User: The target is the head-tail connector protein from uncultured Selenomonas sp.

Target sequence: MDKELSTVKSYLRIDADIDSEDDILGELIAAAHLYIETSTGKKYVPDNPIMQMLVKMLVAHWYTNRNAMNGKSNAAEYPHTITAILGHIQISSDYERR

Starting minibinder sequence: SKEKFSKKDAEFLLAAIAQIASLQALEPGSEIYDYYLKEAREFFKKNASPKIFKIFEKLAKVNLTEEEFEKLFELYEKGEYDEIYEELQKKN

Advisor: All structures and binding effects discussed here are computed predictions, with no experimental measurements behind them.

User: What happens with aspartate in place of Glu11, in the binder's first helix?

Advisor: The variant is much less likely to bind, by the model. Glu11 lies against the target's Ile50, His88 and Tyr95 and hydrogen-bonds to the last two. Aspartate keeps the charge but may be too short to reach them, though the variant has no reliable pose to confirm this.

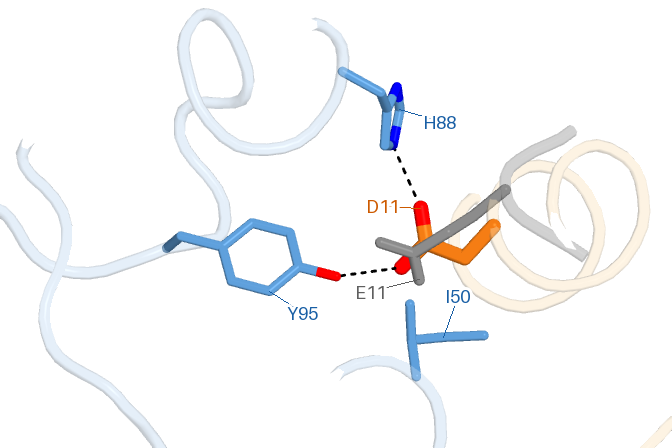
Aspartate (orange) in place of binder Glu11 (gray), with target Ile50, His88 and Tyr95 (blue). These views use one predicted model apiece and draw its polar contacts as dashes; the text counts only contacts that most of the models share.

User: And tyrosine in place of Glu66, in the binder's fourth helix?

Advisor: Predicted affinity is lower than for the starting design. Glu66 has no steady contact with the target, and the variant's placement is uncertain, so the contacts don't explain the loss.

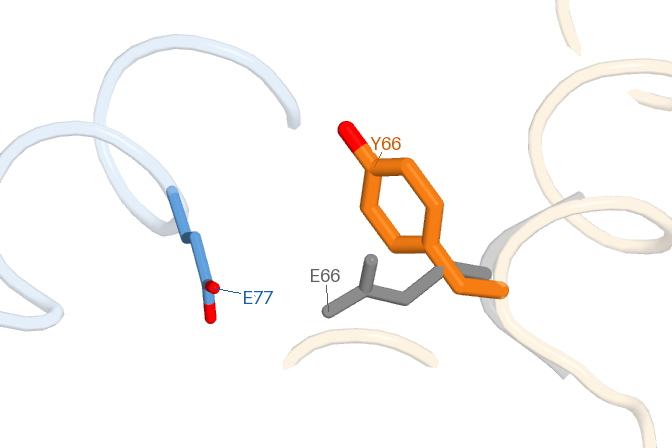
Tyrosine in place of binder Glu66, overlaid on the starting pose, with target Glu77.

User: What about phenylalanine in place of Ala18, in the first helix?

Advisor: It is predicted to bind far more weakly. Ala18 nestles against target Thr81 and Ile85. The model cannot place the variant with confidence, but a bulky ring plausibly crowds a spot suited to a methyl group.

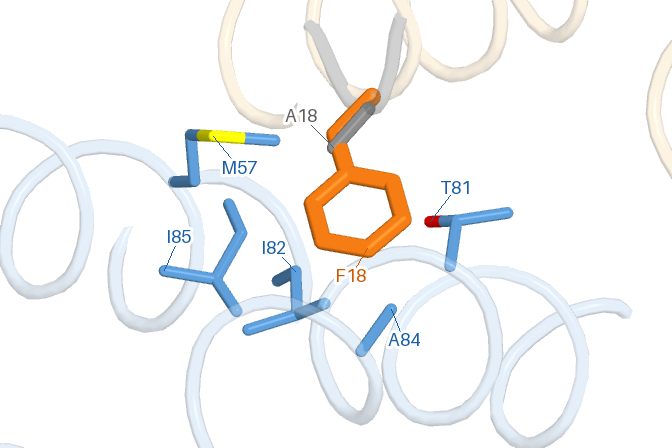
Phenylalanine in place of binder Ala18, with target Met57, Thr81, Ile82, Ala84 and Ile85.

User: How does leucine in place of Ala15 fare, a turn earlier?

Advisor: This variant is predicted to bind worse. Ala15 touches target Met53. Leucine is also nonpolar, so its size is the likelier problem, although no dependable pose emerges.

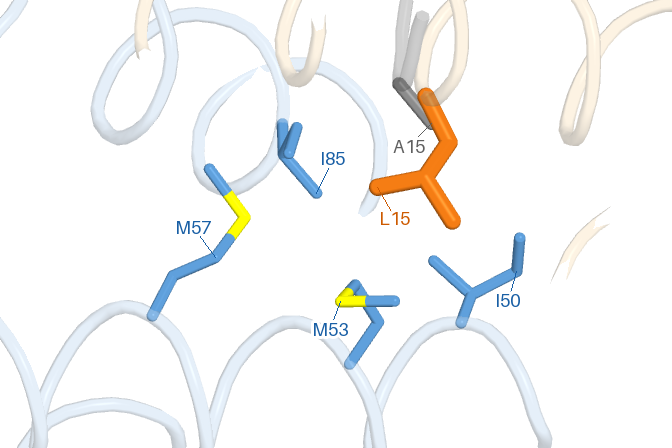
Leucine in place of binder Ala15, with target Ile50, Met53, Met57 and Ile85.

User: In the binder's second helix, what does asparagine in place of Tyr36 do?

Advisor: The modelled interface deteriorates sharply. Tyr36 rests against target Tyr11 and hydrogen-bonds to its backbone. Asparagine's contacts are uncertain, but it probably lacks the reach to do the same.

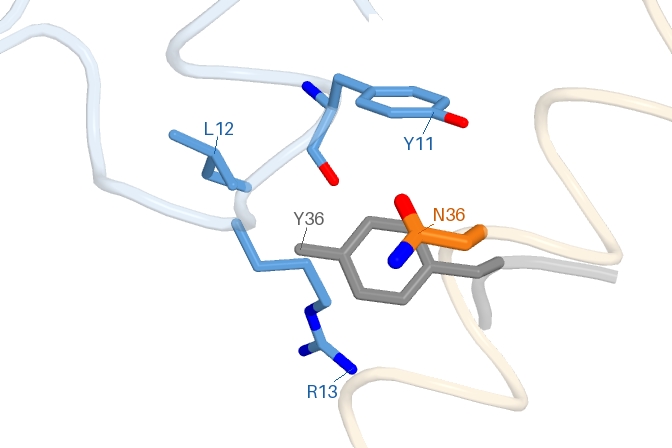
Asparagine in place of binder Tyr36, with target Tyr11, Leu12 and Arg13.

User: And asparagine in place of Glu31, on that same helix?

Advisor: By the model, binding is less likely. Glu31 only grazes target Arg13, and the variant has no trustworthy pose. Removing a negative charge near that arginine may matter, but the contacts alone don't settle it.

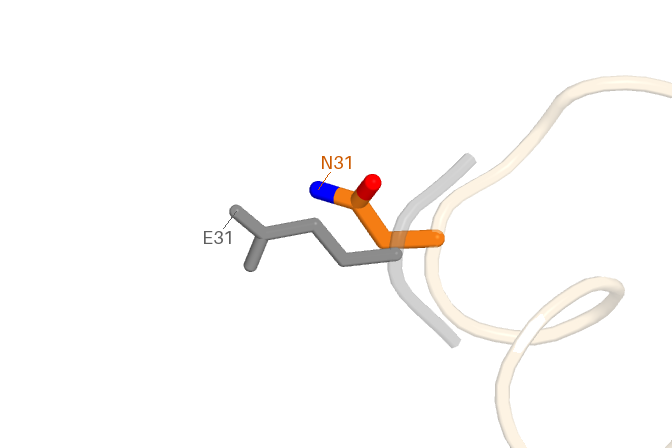
Asparagine in place of binder Glu31, with no target residue close enough to draw.

User: What comes of tryptophan in place of Phe73, in the fourth helix?

Advisor: The variant is predicted to bind more weakly, so the starting design is still the running best. Phe73 leans on target Ala84. The larger ring may fit less well there, though its position is unresolved.

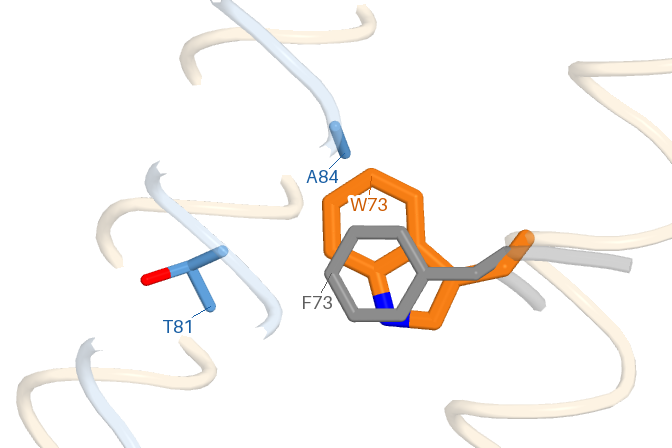
Tryptophan in place of binder Phe73, with target Thr81 and Ala84.

User: What about histidine in place of Tyr35, in the second helix?

Advisor: Predicted affinity is much higher, and this variant becomes the running best. Tyr35 lies against target Arg13 and hydrogen-bonds to the backbone of target Ser10. Histidine keeps the Arg13 contact but bonds to the backbone of target Tyr11 instead. Meanwhile, binder Tyr36 loses its own bond to that backbone, and binder Ile32 loses contact with Arg13. The smaller polar ring may sit more comfortably here, but the contacts don't account for so large a gain.

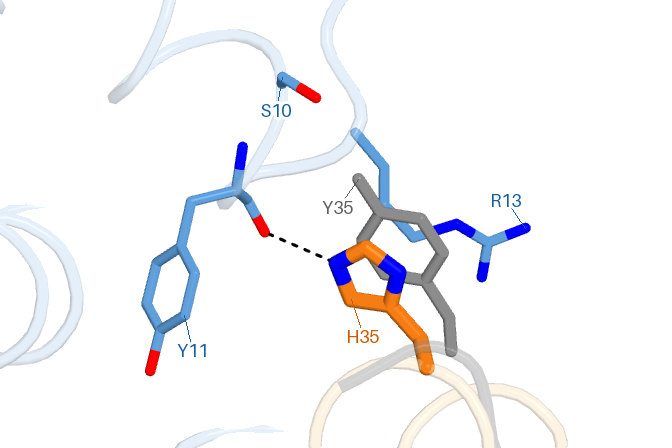
Histidine in place of binder Tyr35, with target Ser10, Tyr11 and Arg13.

User: With His35 kept, what does serine in place of Leu14 do in the first helix?

Advisor: It makes the design far less likely to bind, by the model. Leu14 fits against target Ala84, Ile85 and His88. The variant cannot be placed reliably, but small, polar serine would presumably leave that largely nonpolar patch uncovered.

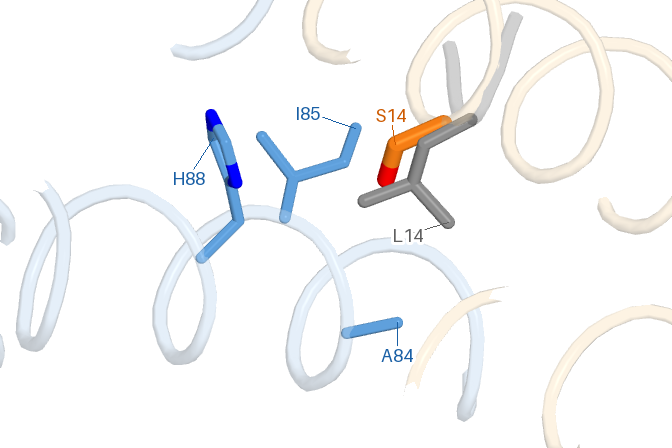
Serine in place of binder Leu14, with target Ala84, Ile85 and His88.

User: And tryptophan in place of Phe43, in the second helix?

Advisor: That variant is predicted to bind much worse. Phe43 meets target Pro49 and Met53; tryptophan keeps both and adds Ile50. The contacts don't explain the drop, though accommodating the wider ring may strain the fit.

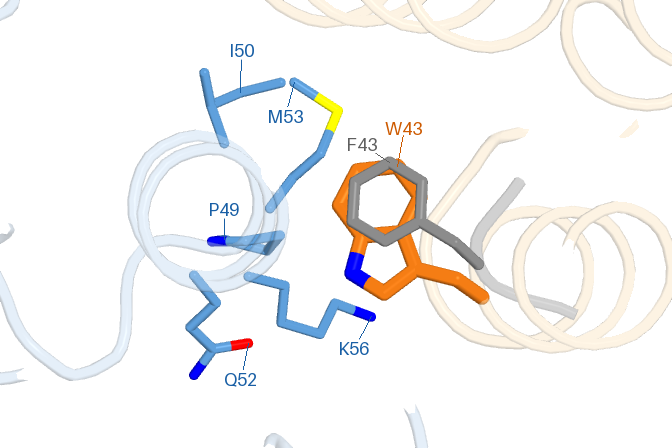
Tryptophan in place of binder Phe43, with target Pro49, Ile50, Gln52, Met53 and Lys56.

User: How about arginine in place of the binder's Tyr36?

Advisor: The modelled interface improves, and Arg36 joins His35 in the running best. Tyr36 by now only rests against target Tyr11, whereas arginine keeps that contact and restores the backbone hydrogen bond. Binder His35 switches its backbone bond from target Tyr11 to Ser10, binder Gln19 gains a hydrogen bond to Tyr11, and binder Ile32 meets target Arg13 again. Arginine's long stem and hydrogen-donating tip probably supply the reach that asparagine lacks.

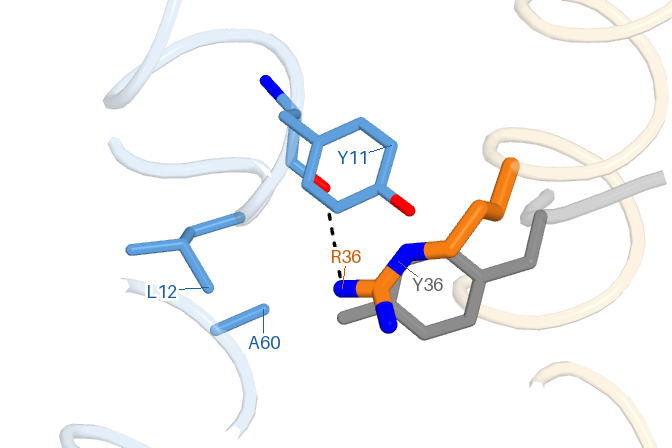
Arginine in place of binder Tyr36, with target Tyr11, Leu12 and Ala60.

User: On this background, what happens with leucine in place of the binder's Ala15?

Advisor: Predicted affinity is lower, as it is on the starting design. Leucine extends alanine's contact with target Met53 to Ile50 and Ile85, and binder Phe12 picks up target Pro49. However, binder Glu70 loses both its packing and its hydrogen bond with target His80. The added bulk may shift the binder at the fourth helix's expense.

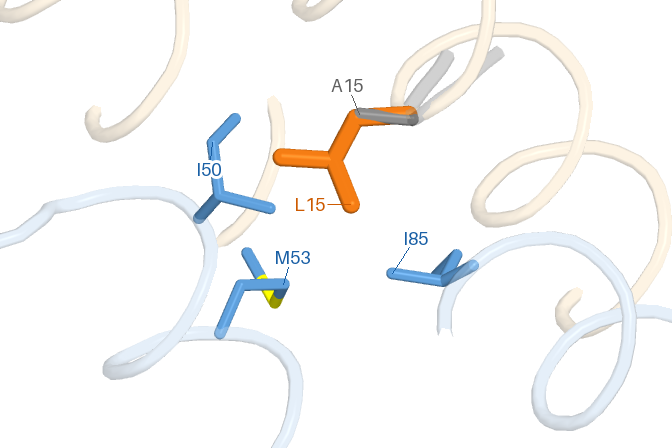
Leucine in place of binder Ala15, with target Ile50, Met53 and Ile85.

User: And phenylalanine in place of the binder's Ala18, with His35 and Arg36 present?

Advisor: Again the design is predicted to bind far more weakly. The ring retains alanine's contacts with target Thr81 and Ile85 and adds Leu54, Met57 and Ile82, while binder Phe12 gains target Pro49. Touching more residues need not mean fitting better: the ring may wedge apart helices that alanine lets sit close.

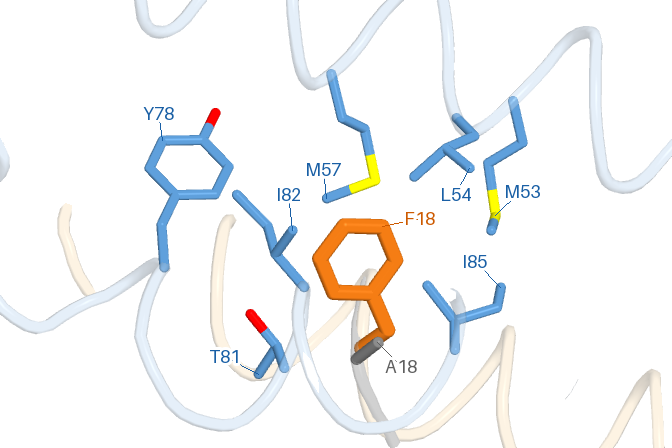
Phenylalanine in place of binder Ala18, with target residues including Leu54, Met57, Thr81, Ile82 and Ile85.

User: What does methionine in place of Phe44 do, in the second helix?

Advisor: The variant is predicted to bind more tightly, and Met44 is carried into the running best. Phe44 only brushes target Met53, and methionine makes no consistent target contact. Elsewhere, binder Phe12 gains target Pro49 and binder Glu77 hydrogen-bonds to target His80, while binder Gln19 loses its bond to target Tyr11. The benefit seems indirect, perhaps because flexible methionine lets the binder's helices settle differently.

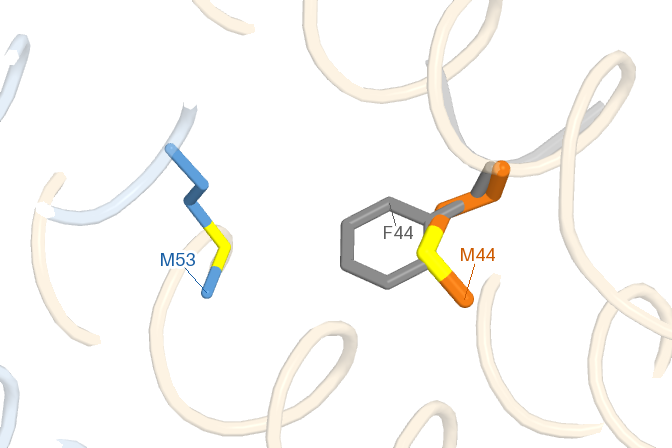
Methionine in place of binder Phe44, with target Met53.

User: What about asparagine in place of the binder's Leu14?

Advisor: The modelled interface deteriorates greatly. Asparagine still touches target Ala84 and Ile85 and hydrogen-bonds to the Ala84 backbone, but gives up His88. Binder Lys7 loses its salt bridge to target Asp94, and binder Arg36 its backbone bond to target Tyr11. New contacts from binder Ser22, Glu39 and Tyr76, to target Tyr78, Tyr11 and His88 respectively, apparently don't compensate. Together with the serine variant, this suggests that the position needs hydrophobic bulk.

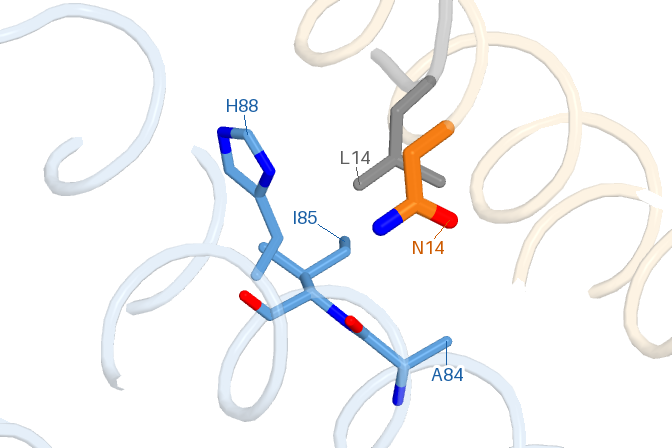
Asparagine in place of binder Leu14, with target Ala84, Ile85 and His88.

User: And glutamate in place of the binder's Phe73?

Advisor: It is predicted to bind worse. In the running best, Phe73 spans target His80, Thr81 and Ala84. Glutamate touches the first two, hydrogen-bonding to His80 and the Thr81 backbone, but loses Ala84. Binder Glu70 and Glu77 both lose their hold on His80, although binder Glu39 gains contact with target Tyr11 and a salt bridge to target Lys56. Another carboxylate may simply compete with its neighbours for the histidine while sacrificing the ring's packing.

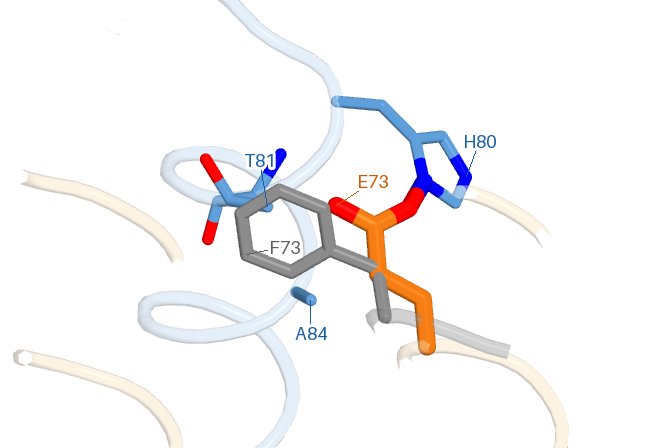
Glutamate in place of binder Phe73, with target His80, Thr81 and Ala84.

User: Which design is best overall?

Advisor: The one with histidine in place of Tyr35, arginine in place of Tyr36 and methionine in place of Phe44. With these mutations it is predicted to bind far better than the starting design, and its interface is modelled with confidence.

Its sequence: SKEKFSKKDAEFLLAAIAQIASLQALEPGSEIYDHRLKEAREFMKKNASPKIFKIFEKLAKVNLTEEEFEKLFELYEKGEYDEIYEELQKKN

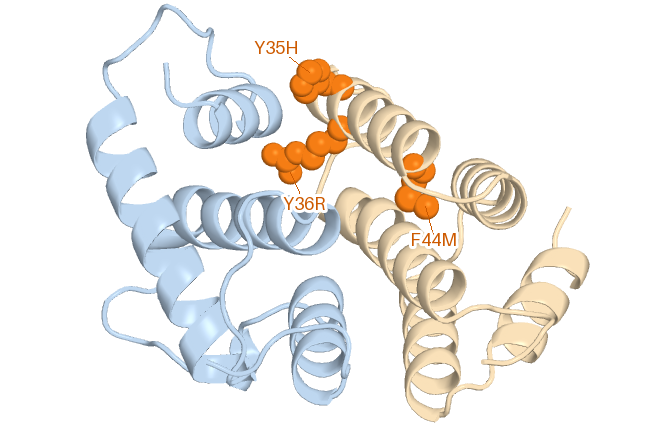
The whole final complex, with the target pale blue, the binder pale orange and binder His35, Arg36 and Met44 as orange spheres.

User: What does this target want from a binder?

Advisor: The predictions favor a close-fitting first helix on the binder: hydrophobic Leu14 against target Ala84, Ile85 and His88, small Ala15 against Met53, and small Ala18 against Thr81 and Ile85. Binder Glu11 appears to need its full length to hydrogen-bond to target His88 and Tyr95, while binder Lys7, not varied here, pairs with target Asp94.

Facing target Ser10, Tyr11 and Arg13, they favor hydrogen-bond donors that reach the backbone: compact histidine at binder position 35 and long arginine at 36. Binder Glu31, which ends up in a salt bridge with Arg13, is preferred to asparagine. Phenylalanine suits binder position 43, over target Pro49 and Met53, and position 73, where it joins binder Glu70 and Glu77 around target His80. Away from direct contact, the model prefers methionine to phenylalanine at binder position 44 and glutamate to tyrosine at 66.

In the binder, the predictions argue against bulk at 15 or 18, polar residues at 14, shorter side chains at 11 or 36, tryptophan at 43 or 73, and glutamate at 73, even where such mutations add contacts.